# Redesigning a nanobody against a DUF5655 domain-containing protein, one step at a time

The target is a DUF5655 domain-containing protein from Actinomycetes.

Target sequence: MSAILDGMPTRWTCPRCDREFARAGQGHTCVPGCTVEETFAGKAPWQRSVYDAVLEHLRTLGDVHEDAVKVGVFLKRDRKLAELRPRSRDVLVYLWLPSPVETARIAPASWASGPRVGHKLSLRAVSDVDDEVRGWLTAAFAVS

Starting nanobody: EVQLVESGGGLVQAGGSLRLSCVASGIDVETSFLAWYRQPPGNERDWVATIYRDITLYADSVKGRFTVSRDNAKNTLYLQMNSLEPEDTATYYCWDLRYSIWGQGTLVTVSS

Folding the sequences together gives this model.
């Protein structure tokens, strides 16, 4: 009867790519979806452990939608909060933060604009998901 | 220069209450992304609570017991801690996202 009883926003499924988005007809790069397992197929186990550690932290904050494609996983609430891409030597992470942050580990992406600023960082071991990274994940979650 | 200074820590009995303060300079608490963290003895720092504009978030372990707030006129961030438990024993830090600045911390000890 009431949509508010399920506790989750109603999501739209794109008829072309079968991926889920917050709003009907939402603009996106329309590529085939897959499972998170498929994204990490053939990747090092430590890279999956990095992904799992990121999700573990975010799930202590609330629900997060995992929107997987071949090359990576978009993490979403009302909006995209992060993207994780396993690569040969790292897990590349994009985060959308409320302000520009530049340190040895994280910096604004050159394409970033608007009220949330896209940032880029490289994680090279599961131990890199530390209190500093969790702080940035929390910030991305808060403004997504 | 951005600076964060915590105070208000101390010894308190389980079930008690305590209010921590974090006085900021060089930033405005009204518009800053600020958080409380805590470091239990021998452990890593754990996130506790976040405040940014009208958004507040809490770690599951403190929801319903702790409240983050600010006083813009005093440029101060607060953490009201109620129903304290021995597991809340830690050094508490405030943190600013933009500059990645930590305070020096304030020790809270909760005895049974």
């Amino acid at each position: 009867m009431s949509a508010i009883l399920d506790g989750m926003p109603t999501r739209w499924t794109c008829p072309r790519c079968d991926r889920e988005f917050a709003r009907a007809g939402q603009g996106h790069t329309c590529v085939p979806g897959c499972t998170v397992e498929e994204t990490f197929a053939g990747k090092a186990p430590w890279q999956r452990s990095v992904y799992d550690a990121v999700l573990e932290h975010l799930r202590t904050l609330g629900d997060v939608h995992e929107d997987a494609v071949k090359v990576g996983v978009f993490l979403k609430r009302d909006r995209k909060l992060a993207e994780l891409r396993p690569r040969s030597r790292d897990v590349l992470v994009y985060l959308w933060l409320p302000s520009p942050v530049e340190t040895a580990r994280i910096a604004p992406a050159s394409w970033a604009s608007g009220p949330r600023v896209g940032h880029k960082l490289s994680l090279r071991a599961v131990s890199d998901v530390d209190d500093e990274v969790r702080g940035w994940l929390t910030a991305a979650f808060a403004v997504s | 220069e951005v600076q964060l200074v915590e105070s208000g820590g101390g010894l308190v009995q389980a079930g008690g209450s305590l209010r921590l303060s974090c006085v900021a300079s060089g930033i405005d608490v009204e518009t800053s992304f600020l958080a409380w963290y805590r470091q239990p003895p021998g452990n890593e720092r754990d996130w506790v609570a976040t405040i940014y504009r009208d958004i507040t978030l809490y770690a599951d372990s403190v929801k319903g017991r702790f409240t983050v707030s600010r006083d813009n006129a005093k440029n101060t961030l607060y953490l009201q801690m109620n129903s304290l438990e021995p597991e809340d024993t830690a050094t508490y830090y405030c943190w600013d996202l933009r500059y990645s600045i930590w305070g020096q911390g304030t020790l809270v000890t909760v005895s049974s």

Everything here is computed: each structure is a model and each outcome condenses a structure prediction model's view of the interface, with nothing measured in a lab. Residues are numbered sequentially along each chain as shown, not by an antibody scheme.

## Step 1: Y52W/S100F

This pair of mutations, one in CDR2 and one in CDR3, was predicted to impair binding severely, so the starting nanobody remained the parent sequence. In it, Y52 packed against P98 and V143 of the target, while S100 made only light contact with the target's V101, T103 and W136. With W52 and F100 in place, the model no longer settled on a reliable placement for either residue. Both new side chains are larger than the ones they replaced, and the likeliest reading is that the added bulk did not fit. The pair cannot say which of the two did more harm.

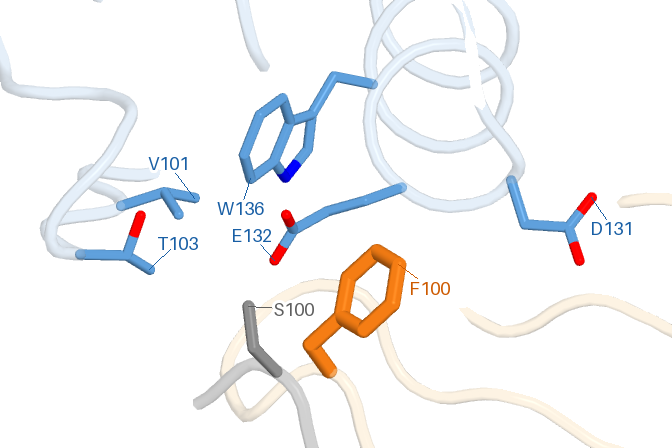
Close-up of S100F, with the old side chain in gray, the new one in orange and the target's V101, T103, D131, E132 and W136 in blue. Only one of the repeated predictions is pictured each time, with dashes for its possible hydrogen bonds; a bond that most other predictions lack is treated as absent in the text.

## Step 2: Y52H/R98M

Changing Y52 to histidine and, in CDR3, R98 to methionine was predicted to be strongly deleterious, and the parent sequence stayed as it was. Y52 again started from its packing on the target's P98 and V143. R98 lightly touched S99, P100 and V101, in a loop of the target. Neither H52 nor M98 was placed with any confidence. Histidine is more polar than tyrosine, and methionine lacks arginine's positive charge; either loss may have mattered, but the two were not separated.

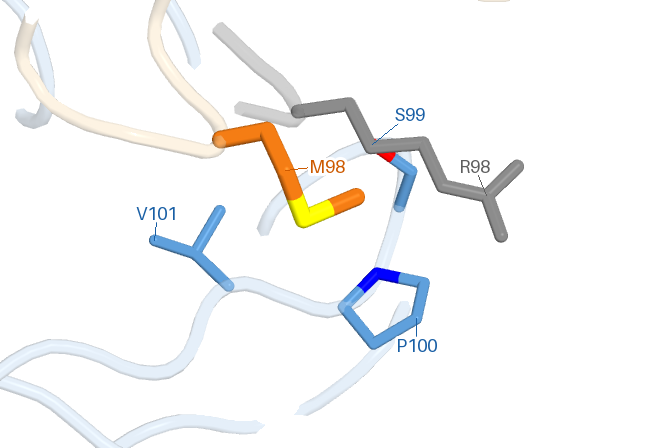
Close-up of R98M beside the target's S99, P100 and V101.

## Step 3: R98Y

On its own, R98Y ranked far lower than the parent sequence and was not carried forward. The arginine's light contacts with the target's S99, P100 and V101 gave way to a tyrosine whose position the model could not fix. An aromatic ring can make good contact with proline and valine, so a shortage of greasy surface is not an obvious explanation. The loss of positive charge is a more plausible one, although the parent's modest contacts hardly account for so large a drop.

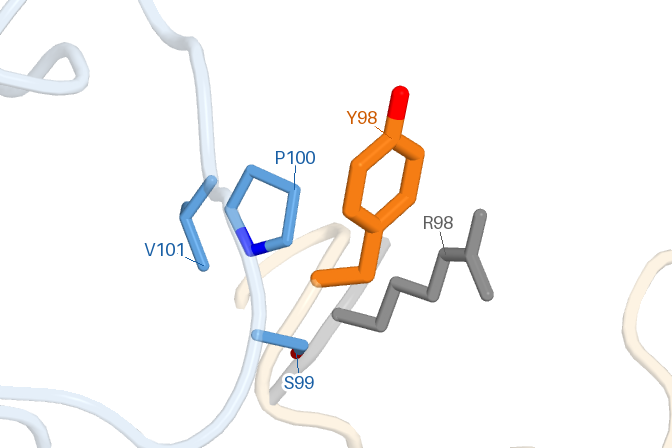
Close-up of R98Y beside the target's S99, P100 and V101.

## Step 4: D28T/Y52V

The combination of D28T in CDR1 and Y52V in CDR2 was predicted to improve binding, and it became the new parent sequence. Residue 28 had no steady contact with the target before or after. At position 52, valine kept the contact with P98 and exchanged V143 for A139 and A142, on a helix of the target. Elsewhere, the binder's Y37 gained packing on D131 and a hydrogen bond to its backbone, and T50 came to pack on T138. In return, F33 lost A139, E44 lost its salt bridge with R134, and L97 lost P98. A small nonpolar side chain probably suits this patch of proline and alanines, but D28T came along too, so the credit stays shared.

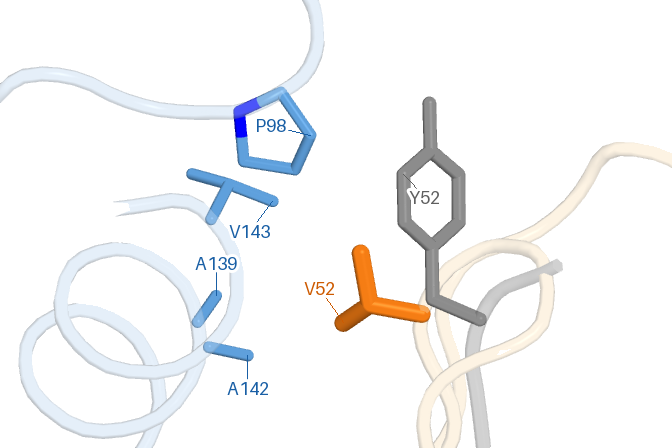
Close-up of Y52V beside the target's P98, A139, A142 and V143.

## Step 5: L97R/R98S

These neighboring CDR3 mutations were predicted to be highly damaging, and the parent sequence was kept. The binder's L97 had packed on the target's W136, with its own backbone hydrogen-bonded to that residue. R98 had lightly touched P100, V101, E102 and T103. In the variant, neither position was modelled reliably. Arginine puts a charge where a nonpolar side chain had met a tryptophan, while serine removes a positive charge near the acidic E102. Both changes look unfavorable, and nothing here ranks one above the other.

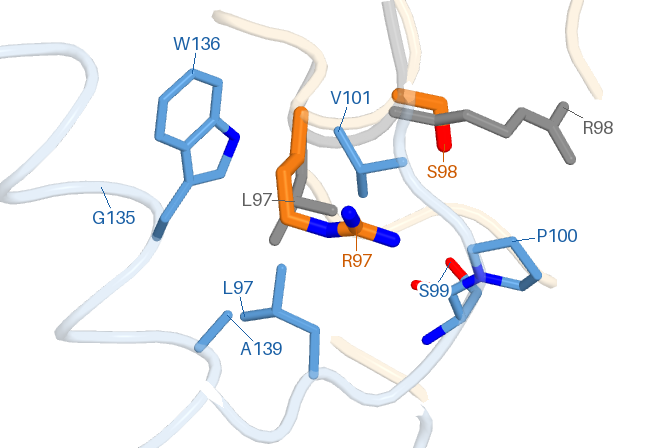
Close-up of L97R and R98S, laid onto the earlier design's pose, with the target's S99, P100, V101, G135, W136 and A139.

## Step 6: F33L/V52E

F33L in CDR1 together with V52E in CDR2 was predicted to weaken binding drastically; the parent sequence did not change. F33 had packed on P98 and S99 of the target, and V52 on P98, A139 and A142. Both contacts were lost to an uncertain pose. The more striking change in chemistry is at position 52, where a negatively charged glutamate replaced a valine surrounded by nonpolar residues. That is a reasonable suspect, but F33L was present as well.

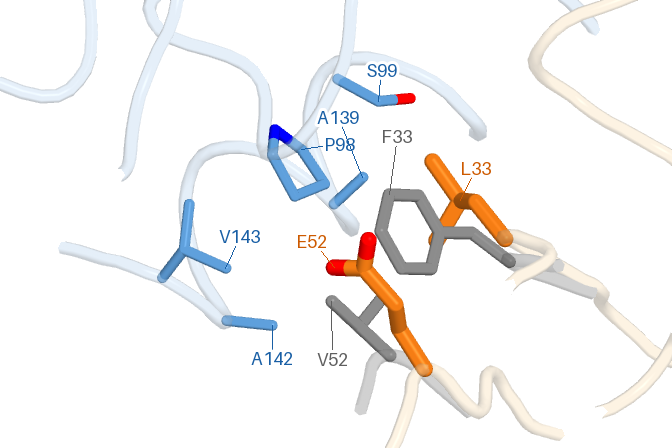
Close-up of V52E and F33L, laid onto the earlier design's pose, with the target's P98, S99, A139, A142 and V143.

## Step 7: R98S/S100V

Two CDR3 mutations, R98S and S100V, placed this variant far below the parent sequence, which was retained. This time the model did place both residues. S98 kept slight contact with the target's V101 and T103 but no longer reached P100 or E102. V100 still packed on E132, yet the hydrogen bond that S100 had made to that glutamate was gone, and V52 also lost its packing on A139. Valine's side chain cannot hydrogen-bond, which may be part of the cost, alongside the charge lost at position 98.

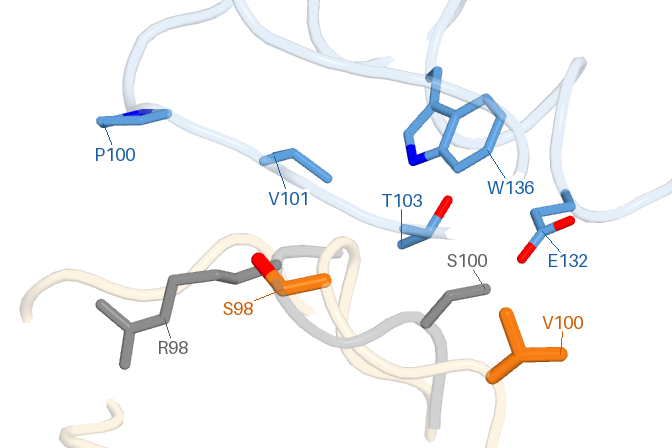
Close-up of R98S and S100V beside the target's P100, V101, T103, E132 and W136.

## Step 8: S100H

S100H, tested alone, was predicted to be severely damaging, and the parent sequence stood. The local contacts do not show why: H100 both packed on the target's E132 and hydrogen-bonded to it, just as S100 had. The change appeared elsewhere, where the binder's Y37 lost its packing on D131 and its hydrogen bond to that residue's backbone. Histidine is much larger than serine, so its bulk may have disturbed the surrounding fit, but that is only an inference.

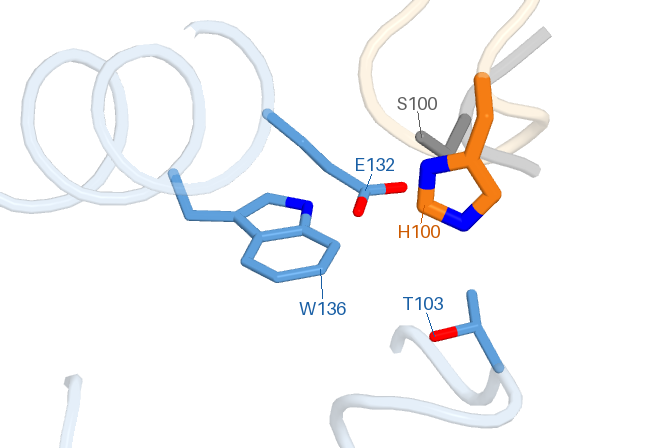
Close-up of S100H beside the target's T103, E132 and W136.

## Step 9: F33L/R53V

F33L, now paired with R53V in CDR2, was predicted to be neutral, and the parent sequence was left in place. L33 held on to the target's P98 but gave up S99. R53 had packed on P98 and hydrogen-bonded to the backbones of P98 and P115; V53 retained only the packing. S100 also stopped packing on E132. Nonpolar contact with P98 survived at both positions, which may be why the lost hydrogen bonds carried no visible penalty.

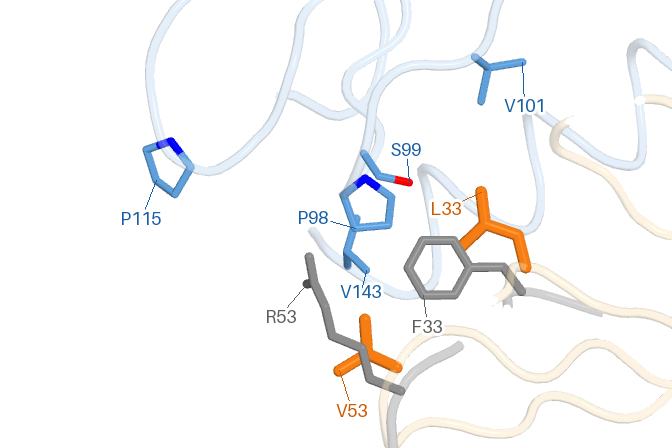
Close-up of R53V and F33L beside the target's P98, S99, V101, P115 and V143.

## Step 10: R53K/L57F

The CDR2 pair R53K and L57F ranked lower than the parent sequence, which was therefore kept. K53 only grazed the target's P98 and had neither of arginine's backbone hydrogen bonds. F57, by contrast, broadened its packing from A142 alone to L61, T138, F141 and A142. Meanwhile W47 lost T138, S100 lost its packing on E132, and W102 lost D131. The larger phenylalanine may have gained its contacts at its neighbors' expense, though R53K could also have contributed.

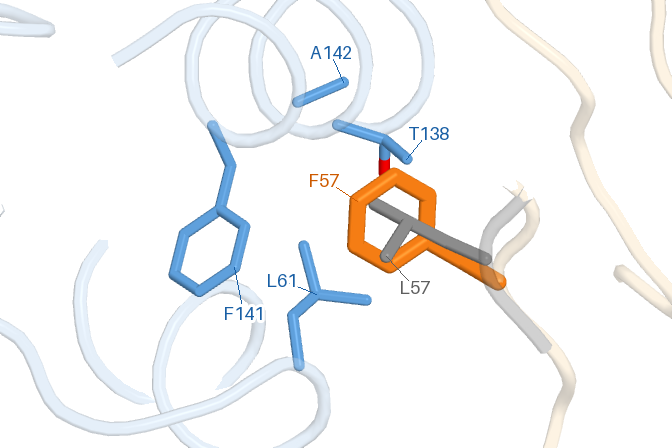
Close-up of L57F beside the target's L61, T138, F141 and A142.

## Step 11: F33M

The single CDR1 mutation F33M was predicted to be beneficial, and it was carried into a new parent sequence. M33 kept its packing on the target's P98 and let go of S99, while R98 gained a hydrogen bond to the backbone of P100. Methionine is nonpolar like phenylalanine but more flexible, which may have let it meet the proline without constraining the rest of the interface. The contacts alone do not settle the point.

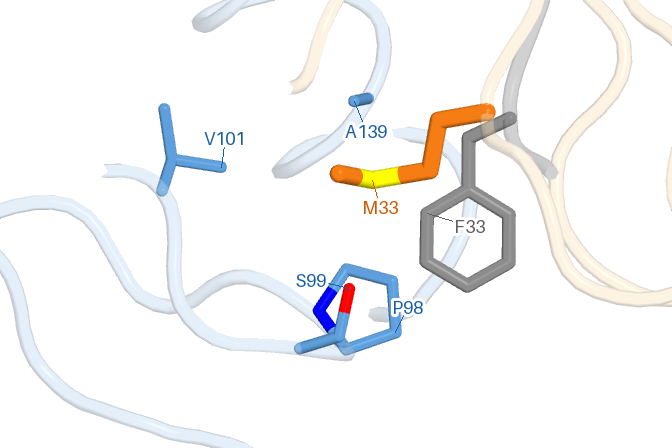
Close-up of F33M beside the target's P98, S99, V101 and A139.

## Step 12: L57Q/S100D

L57Q in CDR2 and S100D in CDR3 were together predicted to impair binding severely, leaving the parent sequence unchanged. L57 had packed on the target's A142, and S100 had hydrogen-bonded to E132. Neither replacement received a dependable position. Aspartate would bring a negative charge toward the negatively charged E132, and glutamine would put a polar group where leucine had met an alanine. Either could plausibly hurt, and the step does not divide the blame.

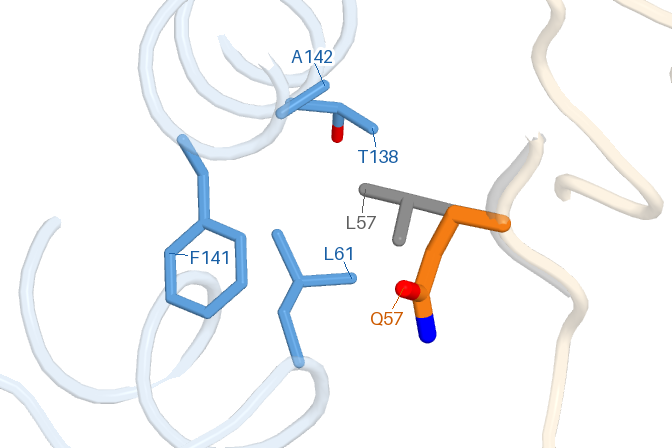
Close-up of L57Q, laid onto the earlier design's pose, with the target's L61, T138, F141 and A142.

## Step 13: R53P/R98K

R53P in CDR2 with R98K in CDR3 was predicted to strengthen binding, and the pair became part of the parent sequence. On paper the contacts shrank. R53 had packed on the target's P98 and hydrogen-bonded to the backbone of P115, whereas P53 made no steady contact. R98 had hydrogen-bonded to the backbone of P100, whereas K98 lightly touched P100, V101, E102 and T103. Lysine does preserve the positive charge near E102, but the contacts do not explain the gain, nor which mutation produced it.

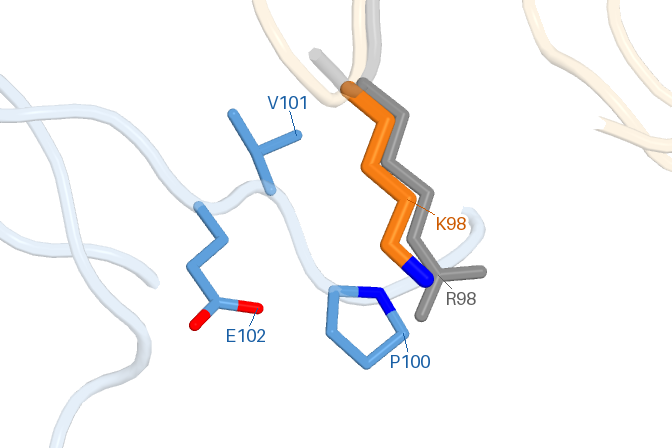
Close-up of R98K beside the target's P100, V101 and E102.

## Step 14: I55W

I55W, a lone CDR2 mutation, was predicted to be deleterious, and the parent sequence held. I55 had packed on A142 and V143 of the target, and W55 packed on the same two residues. The listed contacts therefore give no reason for the decline. Tryptophan is considerably bulkier than isoleucine, so a poorer fit is possible.

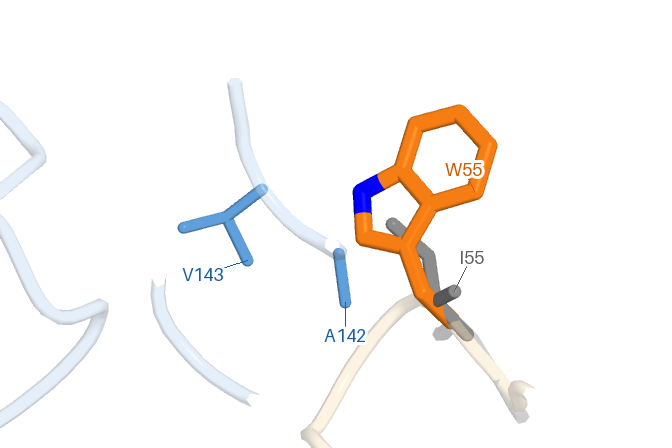
Close-up of I55W beside the target's A142 and V143.

## Step 15: L57S/L97V

Shortening two leucines, L57S in CDR2 and L97V in CDR3, was predicted to weaken binding greatly, and the parent sequence was kept. L57 had packed on the target's A142. L97 had packed on W136 while its backbone hydrogen-bonded to the same residue. The model placed neither S57 nor V97 with confidence. Both mutations trim nonpolar surface, and serine adds polarity as well, so L57S is the sharper chemical change; the pair does not prove it was the costlier one.

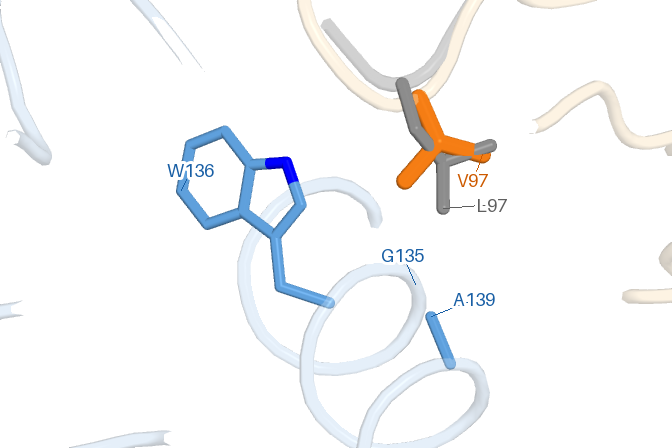
Close-up of L97V, laid onto the earlier design's pose, with the target's G135, W136 and A139.

## Step 16: L97A/K98R

L97A with K98R, both in CDR3, was predicted to be tolerated, with no meaningful shift in rank, so the parent sequence was not replaced. A97 kept the backbone hydrogen bond to the target's W136 but lost the side-chain packing. R98 formed a backbone-to-backbone hydrogen bond with E102 in place of lysine's light contacts. Alanine remains nonpolar and arginine remains positively charged, which may be why the pair cost so little.

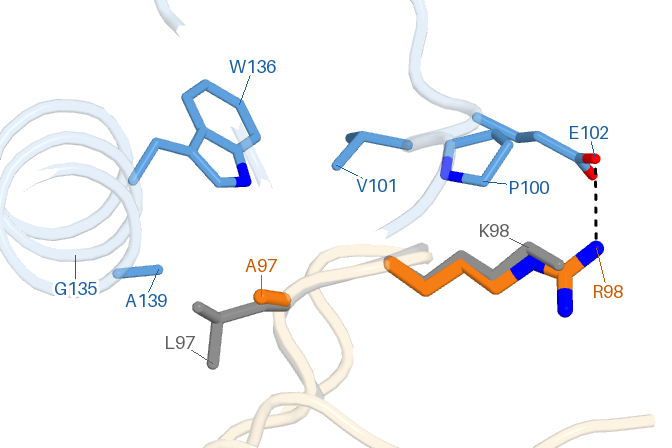
Close-up of K98R and L97A beside the target's P100, V101, E102, G135, W136 and A139.

## The overall best design

The best design was the parent sequence established at step 13, carrying D28T/F33M/Y52V/R53P/R98K. It was predicted to bind far better than the starting nanobody, and its modelled interface is confident.

Final nanobody: EVQLVESGGGLVQAGGSLRLSCVASGITVETSMLAWYRQPPGNERDWVATIVPDITLYADSVKGRFTVSRDNAKNTLYLQMNSLEPEDTATYYCWDLKYSIWGQGTLVTVSS

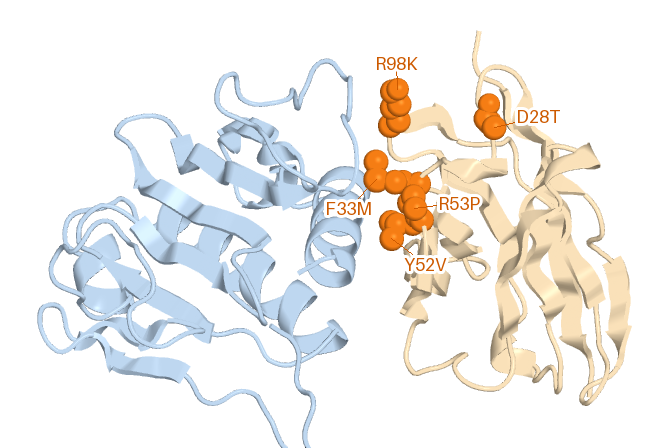
The whole final complex, with the target in pale blue, the binder in pale orange and the side chains that differ from the start as orange spheres.

## What this target wants from a binder

The predictions favor a mostly nonpolar surface from CDR1 and CDR2, set against the target's P98, A139, A142 and V143. Position 33 favors a flexible nonpolar side chain: methionine helped on its own, and leucine was tolerated in one pair. Position 52 appears to favor a small nonpolar residue such as valine. Tryptophan, histidine and glutamate all appeared there in failed variants, though always with a partner mutation. At 55 and 57, the original isoleucine and leucine remain the safest choices; tryptophan at 55 was unfavorable by itself, while the evidence against phenylalanine, glutamine and serine at 57 comes only from pairs. Position 53 looks permissive, since losing its contacts did not prevent a predicted gain.

In CDR3, position 98 favors a positive charge near the target's E102. Arginine and lysine both served, tyrosine failed alone, and methionine and serine failed in combinations. Position 100 favors the small, hydrogen-bonding serine beside E132: histidine failed alone, and phenylalanine, valine and aspartate failed in pairs. At 97, the backbone hydrogen bond to W136 seems to matter more than the leucine side chain, because alanine was tolerated; arginine there is best avoided, if only on paired evidence.

Several other contacts were never tested by mutation but persist in the final model and seem worth keeping: Y37 and R45 at the target's D131, W47 on L61 and T138, and W95 on E132, G135 and W136. Overall, the predictions favor modest nonpolar side chains against the helix, a positive charge at 98 and a serine at 100, and they warn against added bulk or misplaced charge.